# A nanobody against a clostridial DUF3908 protein

The target is a DUF3908 family protein from Clostridium, possibly a single domain of it.

Target sequence: MEINFEELYNVFKAKSAWDSNYKKEYTLFNGIKKLIDVEAIKAIYPKNLFVEEENLKVIILTDTSICLFELLDSNKLNGFCTSRGSIGSLNIDMDCEYRGNNQLEIKFYDKESIILNGEKDTNEYYRDKMNEKIREIFKELS

Starting nanobody, numbered sequentially along the chain: DVQLVESGGGLVQPGGSLRLSCAASESTVEDYIMAWYRQGPGEQRELVAVIFPDGSTYYADSVKGRFTISRDNAKNMVYLLMSNLRPEDTAVYYCNRIFSNPWGQGTQVTVSS

Modelled complex:
Amino acid sequence: MEINFEELYNVFKAKSAWDSNYKKEYTLFNGIKKLIDVEAIKAIYPKNLFVEEENLKVIILTDTSICLFELLDSNKLNGFCTSRGSIGSLNIDMDCEYRGNNQLEIKFYDKESIILNGEKDTNEYYRDKMNEKIREIFKELS
Amino acid sequence: DVQLVESGGGLVQPGGSLRLSCAASESTVEDYIMAWYRQGPGEQRELVAVIFPDGSTYYADSVKGRFTISRDNAKNMVYLLMSNLRPEDTAVYYCNRIFSNPWGQGTQVTVSS
Repeated sequence: MEINFEELYNVFKAKSAWDSNYKKEYTLFNGIKKLIDVEAIKAIYPKNLFVEEENLKVIILTDTSICLFELLDSNKLNGFCTSRGSIGSLNIDMDCEYRGNNQLEIKFYDKESIILNGEKDTNEYYRDKMNEKIREIFKELS
Repeated sequence: DVQLVESGGGLVQPGGSLRLSCAASESTVEDYIMAWYRQGPGEQRELVAVIFPDGSTYYADSVKGRFTISRDNAKNMVYLLMSNLRPEDTAVYYCNRIFSNPWGQGTQVTVSS
């Protein structure tokens, strides 16, 4: 019942059967499945989950790598995987109030930073789960 | 986390019907993706039906046309109406909020003559 690959896959599969707008996300997850061993996934973060008008960007951690994937409007899977050693620093901004927001910046030596923000990366109903995931990712990478 | 309690299971003959209920401890079913799962003896838990906040629904191929997921937002309830039951529908059935709660105890459905 966590945010994980299998639950995300099931949600997008289910929604694509009803709403063709979710076919894009289902296609993305099928593509990731061809590229990444699902059993090797240590953490997954679906940036822009249920955010209308934003592309879903899927961040995946394995023991050795951090990856980012998205499906472009042309039905093309785009992404990268790089060594965790390419991370120069982690910058966390954590609101310590009850149900407060978290922002994590993952800075790479050689790539643009990845910014995770629980409030911005999903709708109001899943913010707490995204903020939990941000803390999980900080612990996993630090 | 929200408490979800499944009920309505039982022993039924093939071709019979049951309605499963899922009671939420607080006002949550309207705004969340809610689902029914099942786990047969020695099997992995599988997704059976989903209801989205906008009312759209999804069903596994094995139950499509026979099962109906619904909700009553005023009562904080999710239902699974099961019709034309078959022996292979025998399982423990679980209700859950997607991405959310630990699994509850579930409710046993047994389809046997």

All structures and binding effects here are model predictions, and experiments might show otherwise.

## The CDR2 and CDR3 contact patches

In silico, p.Phe52Tyr should sharply lower affinity relative to the starting design, which serves as the reference. Phe52 in CDR2 rests against the target's helical Ala14 and Lys15, whereas the tyrosine mutant finds no reliable binding pose. Tyrosine differs only by a hydroxyl, so the site may lack room for that group or a partner to hydrogen bond with it.

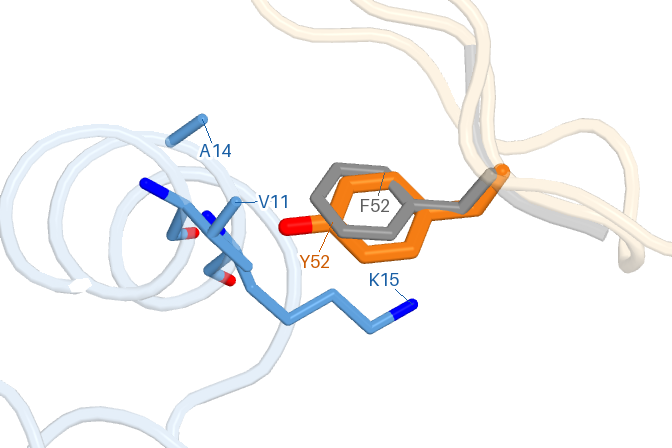
The p.Phe52Tyr mutant overlaid on the reference pose near target Val11, Ala14 and Lys15, with the old side chain gray, the new one orange and target residues blue. These views use one predicted model apiece and draw its polar contacts as dashes; the description keeps to bonds found in a majority of the models.

Carrying p.Ser100Leu, the modelled complex appears more stable than the reference. Ser100 in CDR3 makes a main-chain hydrogen bond with target Met1. Leucine instead lies against target Tyr126 and Lys129, whose ring and long aliphatic stem plausibly suit a nonpolar neighbor. The binder's Asn101 takes over the bond to Met1, and its Tyr37 now touches that residue too. Binder Tyr32 gives up its hydrogen bond to the backbone of target Tyr125 and its contact with Tyr126. This mutant becomes the reference.

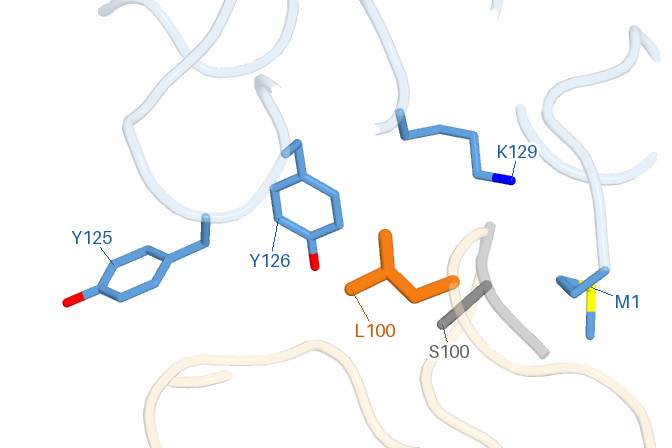
The p.Ser100Leu change with target Met1, Tyr125, Tyr126 and Lys129.

By the model's reckoning, the p.Ser56Ile mutant is a much weaker binder than the reference. Ser56 in CDR2 sits against target Trp18, and with isoleucine there the complex has no dependable arrangement. A nonpolar side chain beside an indole ring is chemically reasonable, so the contacts do not explain the loss. Serine stays.

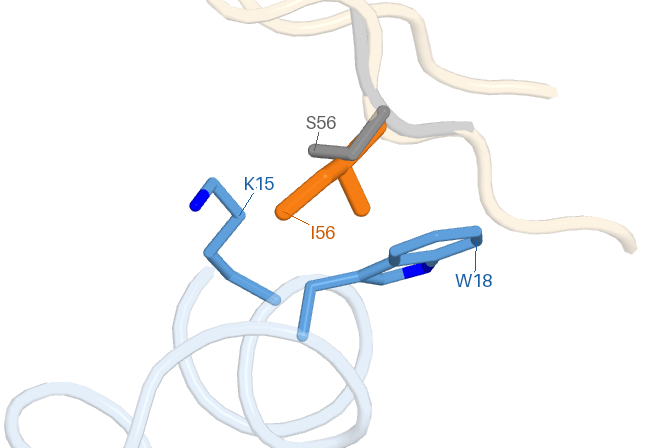
The p.Ser56Ile mutant overlaid on the reference pose near target Lys15 and Trp18.

## The hydrophobic site around Phe99

As for p.Tyr58His combined with p.Phe99Leu, the binder is predicted to end up binding far worse, without a trustworthy pose. Tyr58 in CDR2 covers target Ala14. Phe99 in CDR3 nestles among target Ile3, Glu7, Leu8, Val11, Phe50 and Tyr126, a largely hydrophobic site built from helix and loop residues. Histidine is a smaller ring than tyrosine, and leucine lacks the flat face of phenylalanine. Either could loosen the packing, but their effects cannot be separated.

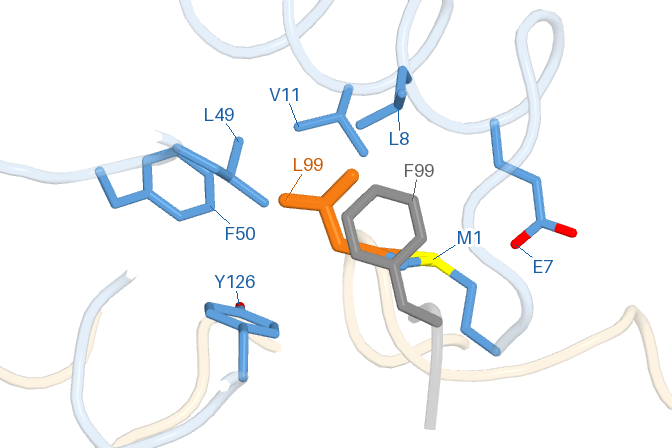
The p.Phe99Leu change with target Met1, Glu7, Leu8, Val11, Leu49, Phe50 and Tyr126.

As long as p.Phe99Trp is included, the binder is expected to underperform the reference by a wide margin. The phenyl ring's close fit between target Leu8, Val11, Phe50 and their neighbors gives way to an unresolved binding mode. Tryptophan is also aromatic, which suggests that the size and shape of the ring matter here.

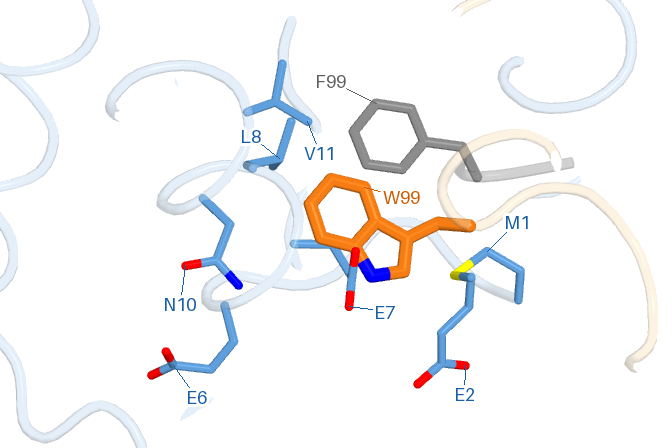
The p.Phe99Trp mutant overlaid on the reference pose near target Met1, Glu7, Leu8, Asn10 and Val11.

## CDR3 beside the target's N-terminus

In silico, p.Ile98Phe should greatly lower affinity. The binder's Ile98 leans on Val11 in the target's N-terminal helix, and the phenylalanine mutant cannot be placed with confidence. A rigid ring may be too bulky for this spot, where it could also disturb the adjacent Phe99.

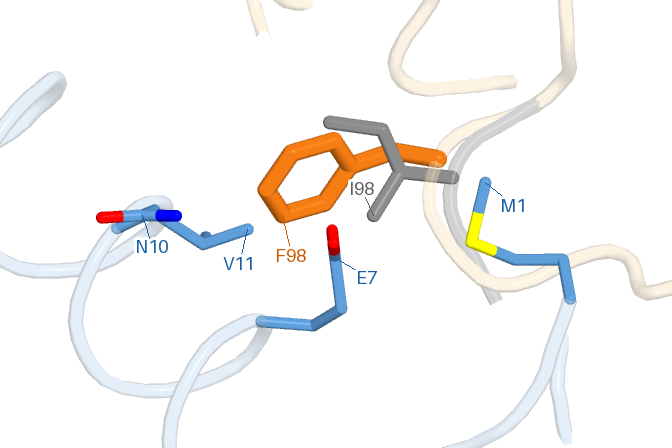
The p.Ile98Phe mutant overlaid on the reference pose near target Met1, Glu7, Asn10 and Val11.

Carrying p.Asn101Leu, the predicted complex appears far less stable than the reference, and its geometry is uncertain. The binder's Asn101 holds target Met1 through a backbone-to-backbone hydrogen bond, which leucine could in principle also make. The side chain may therefore matter indirectly, with a short polar group helping to shape or solvate the loop.

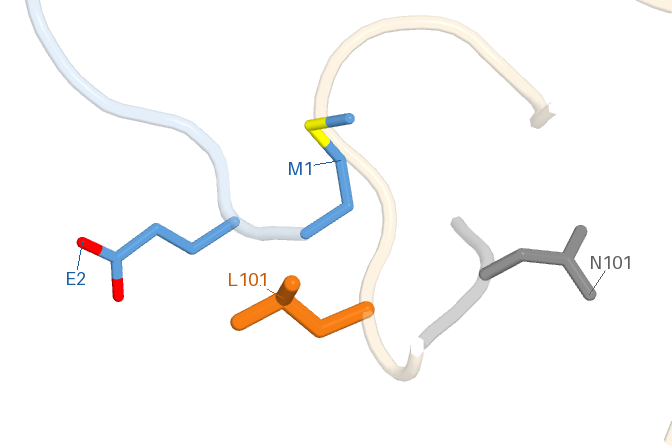
The p.Asn101Leu mutant overlaid on the reference pose near target Met1 and Glu2.

By the model's reckoning, the p.Leu100Arg mutant is a far weaker binder than the reference. Leu100 lies on target Tyr126 and Lys129, while the arginine version settles into no convincing pose. Exchanging a compact nonpolar group for a long, positively charged one next to a lysine probably costs packing and adds repulsion.

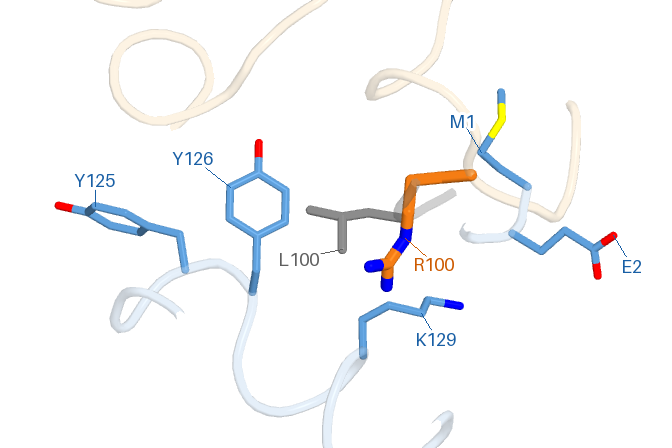
The p.Leu100Arg mutant overlaid on the reference pose near target Met1, Glu2, Tyr125, Tyr126 and Lys129.

As for p.Ile98Val together with p.Asn101Asp, the binder ends up binding better in the model. Where Ile98 presses on target Val11, the smaller valine only grazes Met1, Glu7, Val11 and Tyr126. Asp101 keeps the main-chain bond to target Met1. Valine might ease crowding, and aspartate preserves the size of asparagine, but no new contact accounts for the gain and neither change can be credited alone. Both pass into the new reference.

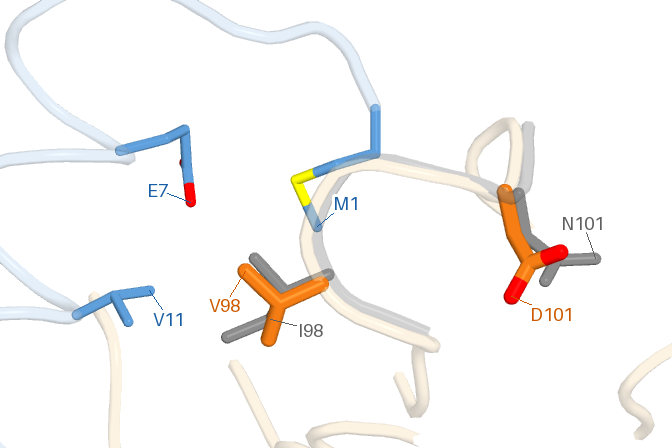
The p.Ile98Val and p.Asn101Asp changes with target Met1, Glu7 and Val11.

As long as p.Pro102Asn is included, the binder is predicted to underperform the reference. Pro102 merely brushes target Met1, and asparagine makes no lasting contact. The binder's Asn96 also loses its hold on Met1. New hydrogen bonds form from binder Tyr32 to the backbone of target Tyr125 and from the backbone of binder Val98 to target Tyr126, and binder Phe52 reaches target Tyr22. These do not compensate, perhaps because proline's real contribution is to stiffen the base of CDR3.

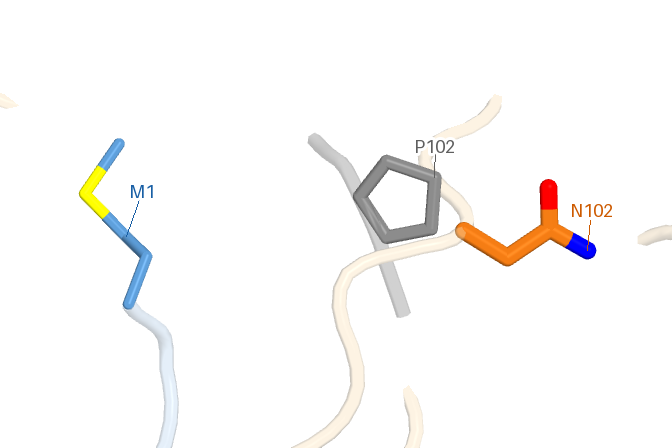
The p.Pro102Asn change with target Met1.

In silico, p.Phe99Trp should again lower affinity steeply, now in the reference containing Val98 and Asp101. This time a pose emerges, in which the indole keeps the phenylalanine's partners and extends to target Met1 and Leu49. Touching more of the target evidently need not mean fitting it better, and the larger ring may strain a site that phenylalanine already fills.

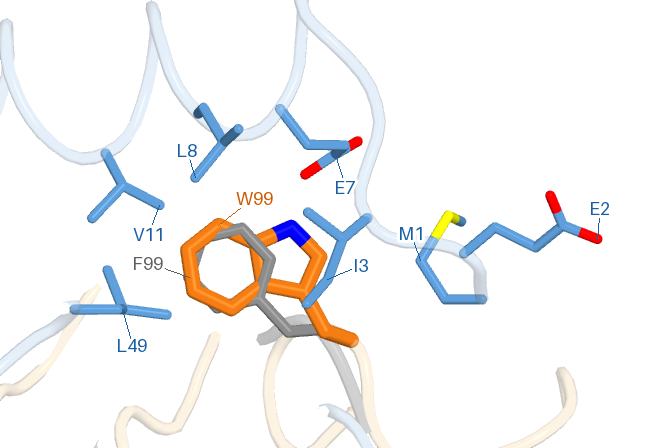
The p.Phe99Trp change with target Met1, Glu2, Ile3, Glu7, Leu8, Val11 and Leu49.

## The CDR2 edge and the flanks of CDR3

Carrying p.Ser56Ile, the modelled complex appears more stable than the current reference. Ser56 here hydrogen bonds to target Lys15, whereas isoleucine packs against both Lys15 and Trp18, plausibly covering the lysine's hydrocarbon stem and part of the indole. Binder Leu47 gains contact with target Asn10, and binder Phe52 with Tyr22. In CDR1, Asp31 loses its hydrogen bond to target Tyr125, and the Ile33 backbone loses its bond to Tyr126.

The same change fared badly before Val98 and Asp101 were present. Its effect may depend on how CDR3 seats the binder, although the contacts do not show how. This mutant becomes the reference.

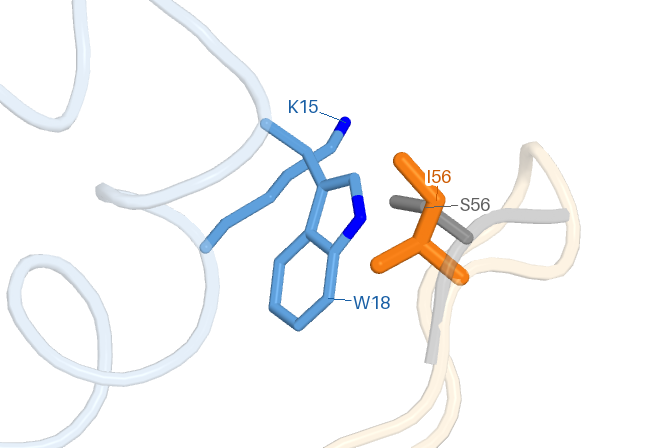
The p.Ser56Ile change with target Lys15 and Trp18.

By the model's reckoning, the p.Asp101His mutant is a much weaker binder than the reference. Histidine retains the backbone bond to target Met1, and binder Asp31 even recovers its hydrogen bond to target Tyr125. The contacts thus offer no explanation, though the result fits a preference for a short polar side chain at position 101.

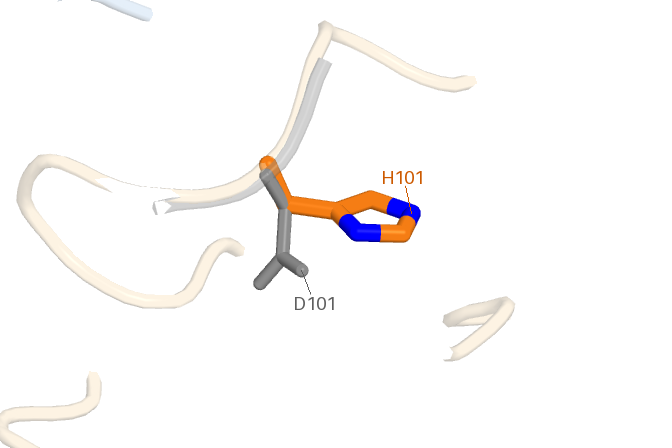
The p.Asp101His change, with no target residue close enough to be drawn.

As for p.Arg97Pro, the binder is predicted to end up binding far worse. Arg97 in CDR3 only skims target Met1, and proline has no persistent partner. The binder's framework residue Trp103 comes away from Met1, while its Asp31, Phe52 and Phe99 pick up contacts with target Tyr125, Val11 and Leu49, respectively. Proline removes a backbone hydrogen bond donor and restricts the chain, so it may distort the entry into the loop.

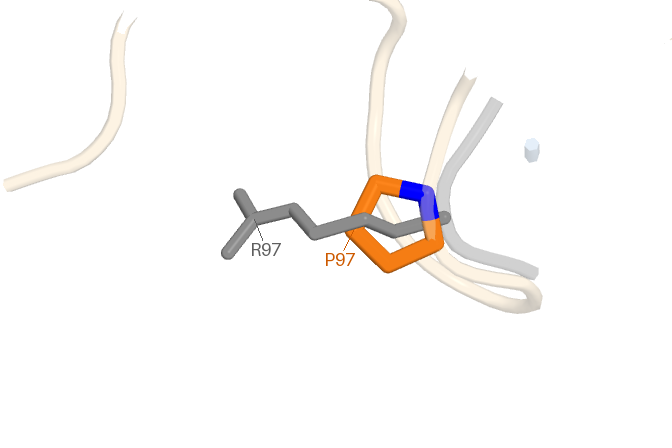
The p.Arg97Pro change, with no target residue close enough to be drawn.

As long as p.Ile56Met and p.Tyr58Arg are included, the binder is expected to fall far short of the reference. Ile56 covers target Lys15 and Trp18, and Tyr58 covers Ala14, but the double mutant has no well-defined pose. Both replacements are more flexible, and arginine brings positive charge toward a helix bearing the target's Lys13 and Lys15. Which change does the damage remains open.

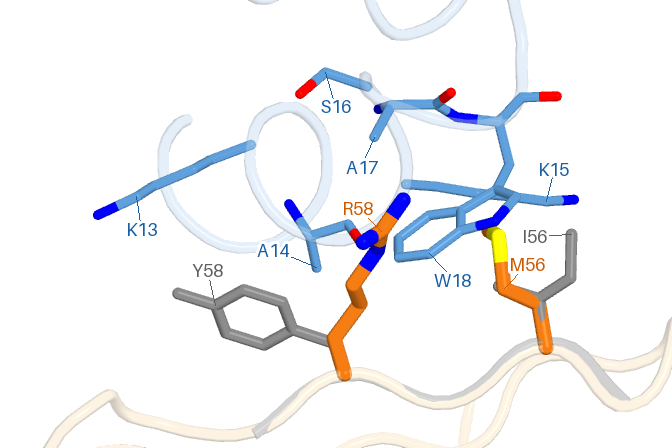
The p.Ile56Met and p.Tyr58Arg mutant overlaid on the reference pose near target Lys13, Ala14, Lys15 and Trp18.

In silico, p.Asp101Glu should lower affinity substantially. The main-chain bond to target Met1 shifts from binder residue 101 to Leu100, and binder Phe99 gains contact with target Leu49. The glutamate lies against target Glu2 and close to Glu132. Aspartate carries the same charge, so the likely problem is reach: an extra methylene brings the carboxylate near these acidic residues.

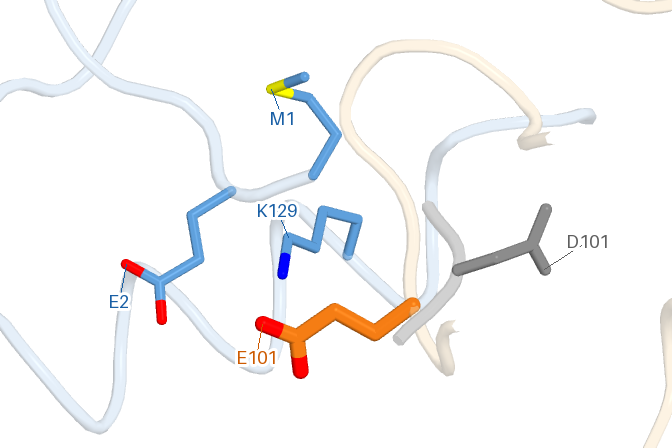
The p.Asp101Glu change with target Met1, Glu2 and Lys129.

Carrying p.Tyr58Leu and p.Phe99Glu, the predicted complex appears far less stable than the reference and lacks a credible pose. The binder loses both the ring over target Ala14 and the ring in the hydrophobic site. Burying a carboxylate among target Leu8, Val11 and Phe50, beside Glu7, should be costly, although this pairing cannot isolate that cost from the effect of Leu58.

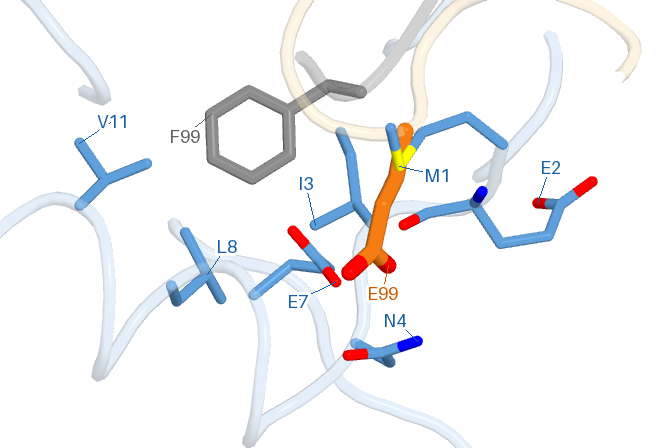
The p.Phe99Glu change in the mutant overlaid on the reference pose, near target Ile3, Glu7, Leu8 and Val11.

By the model's reckoning, the p.Asp101Tyr mutant is a far weaker binder than the reference. Tyrosine rests on target Glu2 and loses the backbone bond to Met1, while binder Asp31 regains its hydrogen bond to target Tyr125. Leucine, histidine, glutamate and tyrosine differ widely in chemistry, yet all are bulkier than asparagine or aspartate, which points to size as a constraint at position 101.

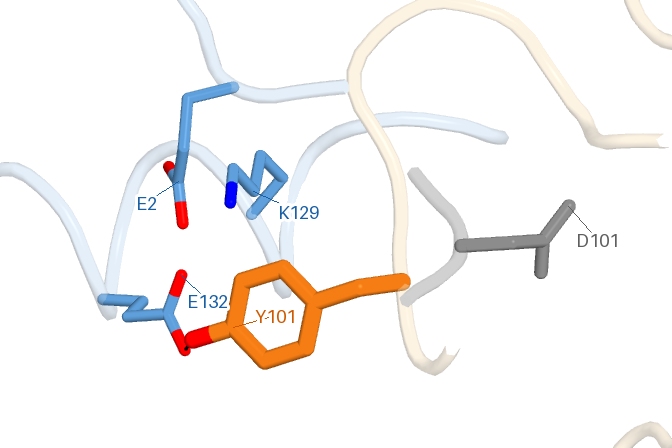
The p.Asp101Tyr change with target Glu2, Lys129 and Glu132.

## What the target asks of a binder

The best design carries p.Ser56Ile, p.Ile98Val, p.Ser100Leu and p.Asn101Asp. It is predicted to bind far better than the starting nanobody, with a confidently modelled interface.

Final sequence: DVQLVESGGGLVQPGGSLRLSCAASESTVEDYIMAWYRQGPGEQRELVAVIFPDGITYYADSVKGRFTISRDNAKNMVYLLMSNLRPEDTAVYYCNRVFLDPWGQGTQVTVSS

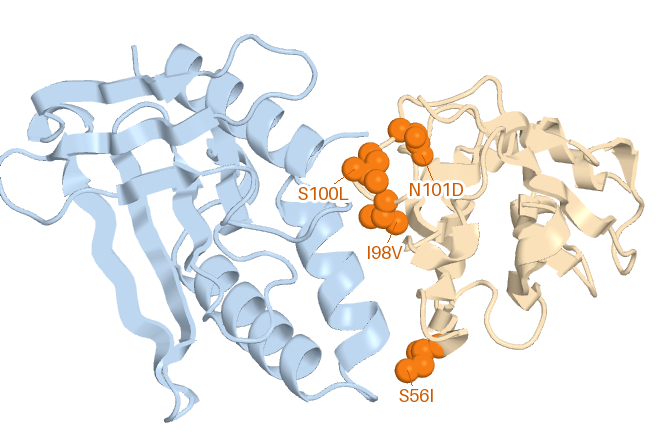
The whole final complex, with the target pale blue, the binder pale orange and side chains that differ from the start as orange spheres.

The predictions favor phenylalanine at binder position 99, seated among target Ile3, Glu7, Leu8, Val11, Phe50 and Tyr126. Beside it, they favor leucine at 100 against target Tyr126 and Lys129, and a modest aliphatic residue at 98. Position 101 does best with a short polar side chain, its backbone bonded to target Met1, which binder Tyr37, Asn96 and Trp103 also contact. Arg97 and Pro102 seem worth keeping for the shape of the loop.

On the CDR2 side, the preferred arrangement sets Phe52 against target Ala14, Lys15 and Tyr22, with Asp54 forming a salt bridge to Lys15. Isoleucine at 56 covers target Lys15 and Trp18, but helps only in the background containing Val98 and Asp101. Tyr58 stays over target Ala14, though its replacements are tested only alongside other changes. CDR1 packs against target Tyr125 and Phe50, and the framework adds contact with target Asn10 and a hydrogen bond to Glu7.

The predictions argue against larger rings at 98 or 99, a hydroxyl on the ring at 52, arginine at 100, proline at 97, and anything bulky or long at 101. Overall, they favor closely fitted nonpolar side chains and an undisturbed CDR3 over simply adding contacts.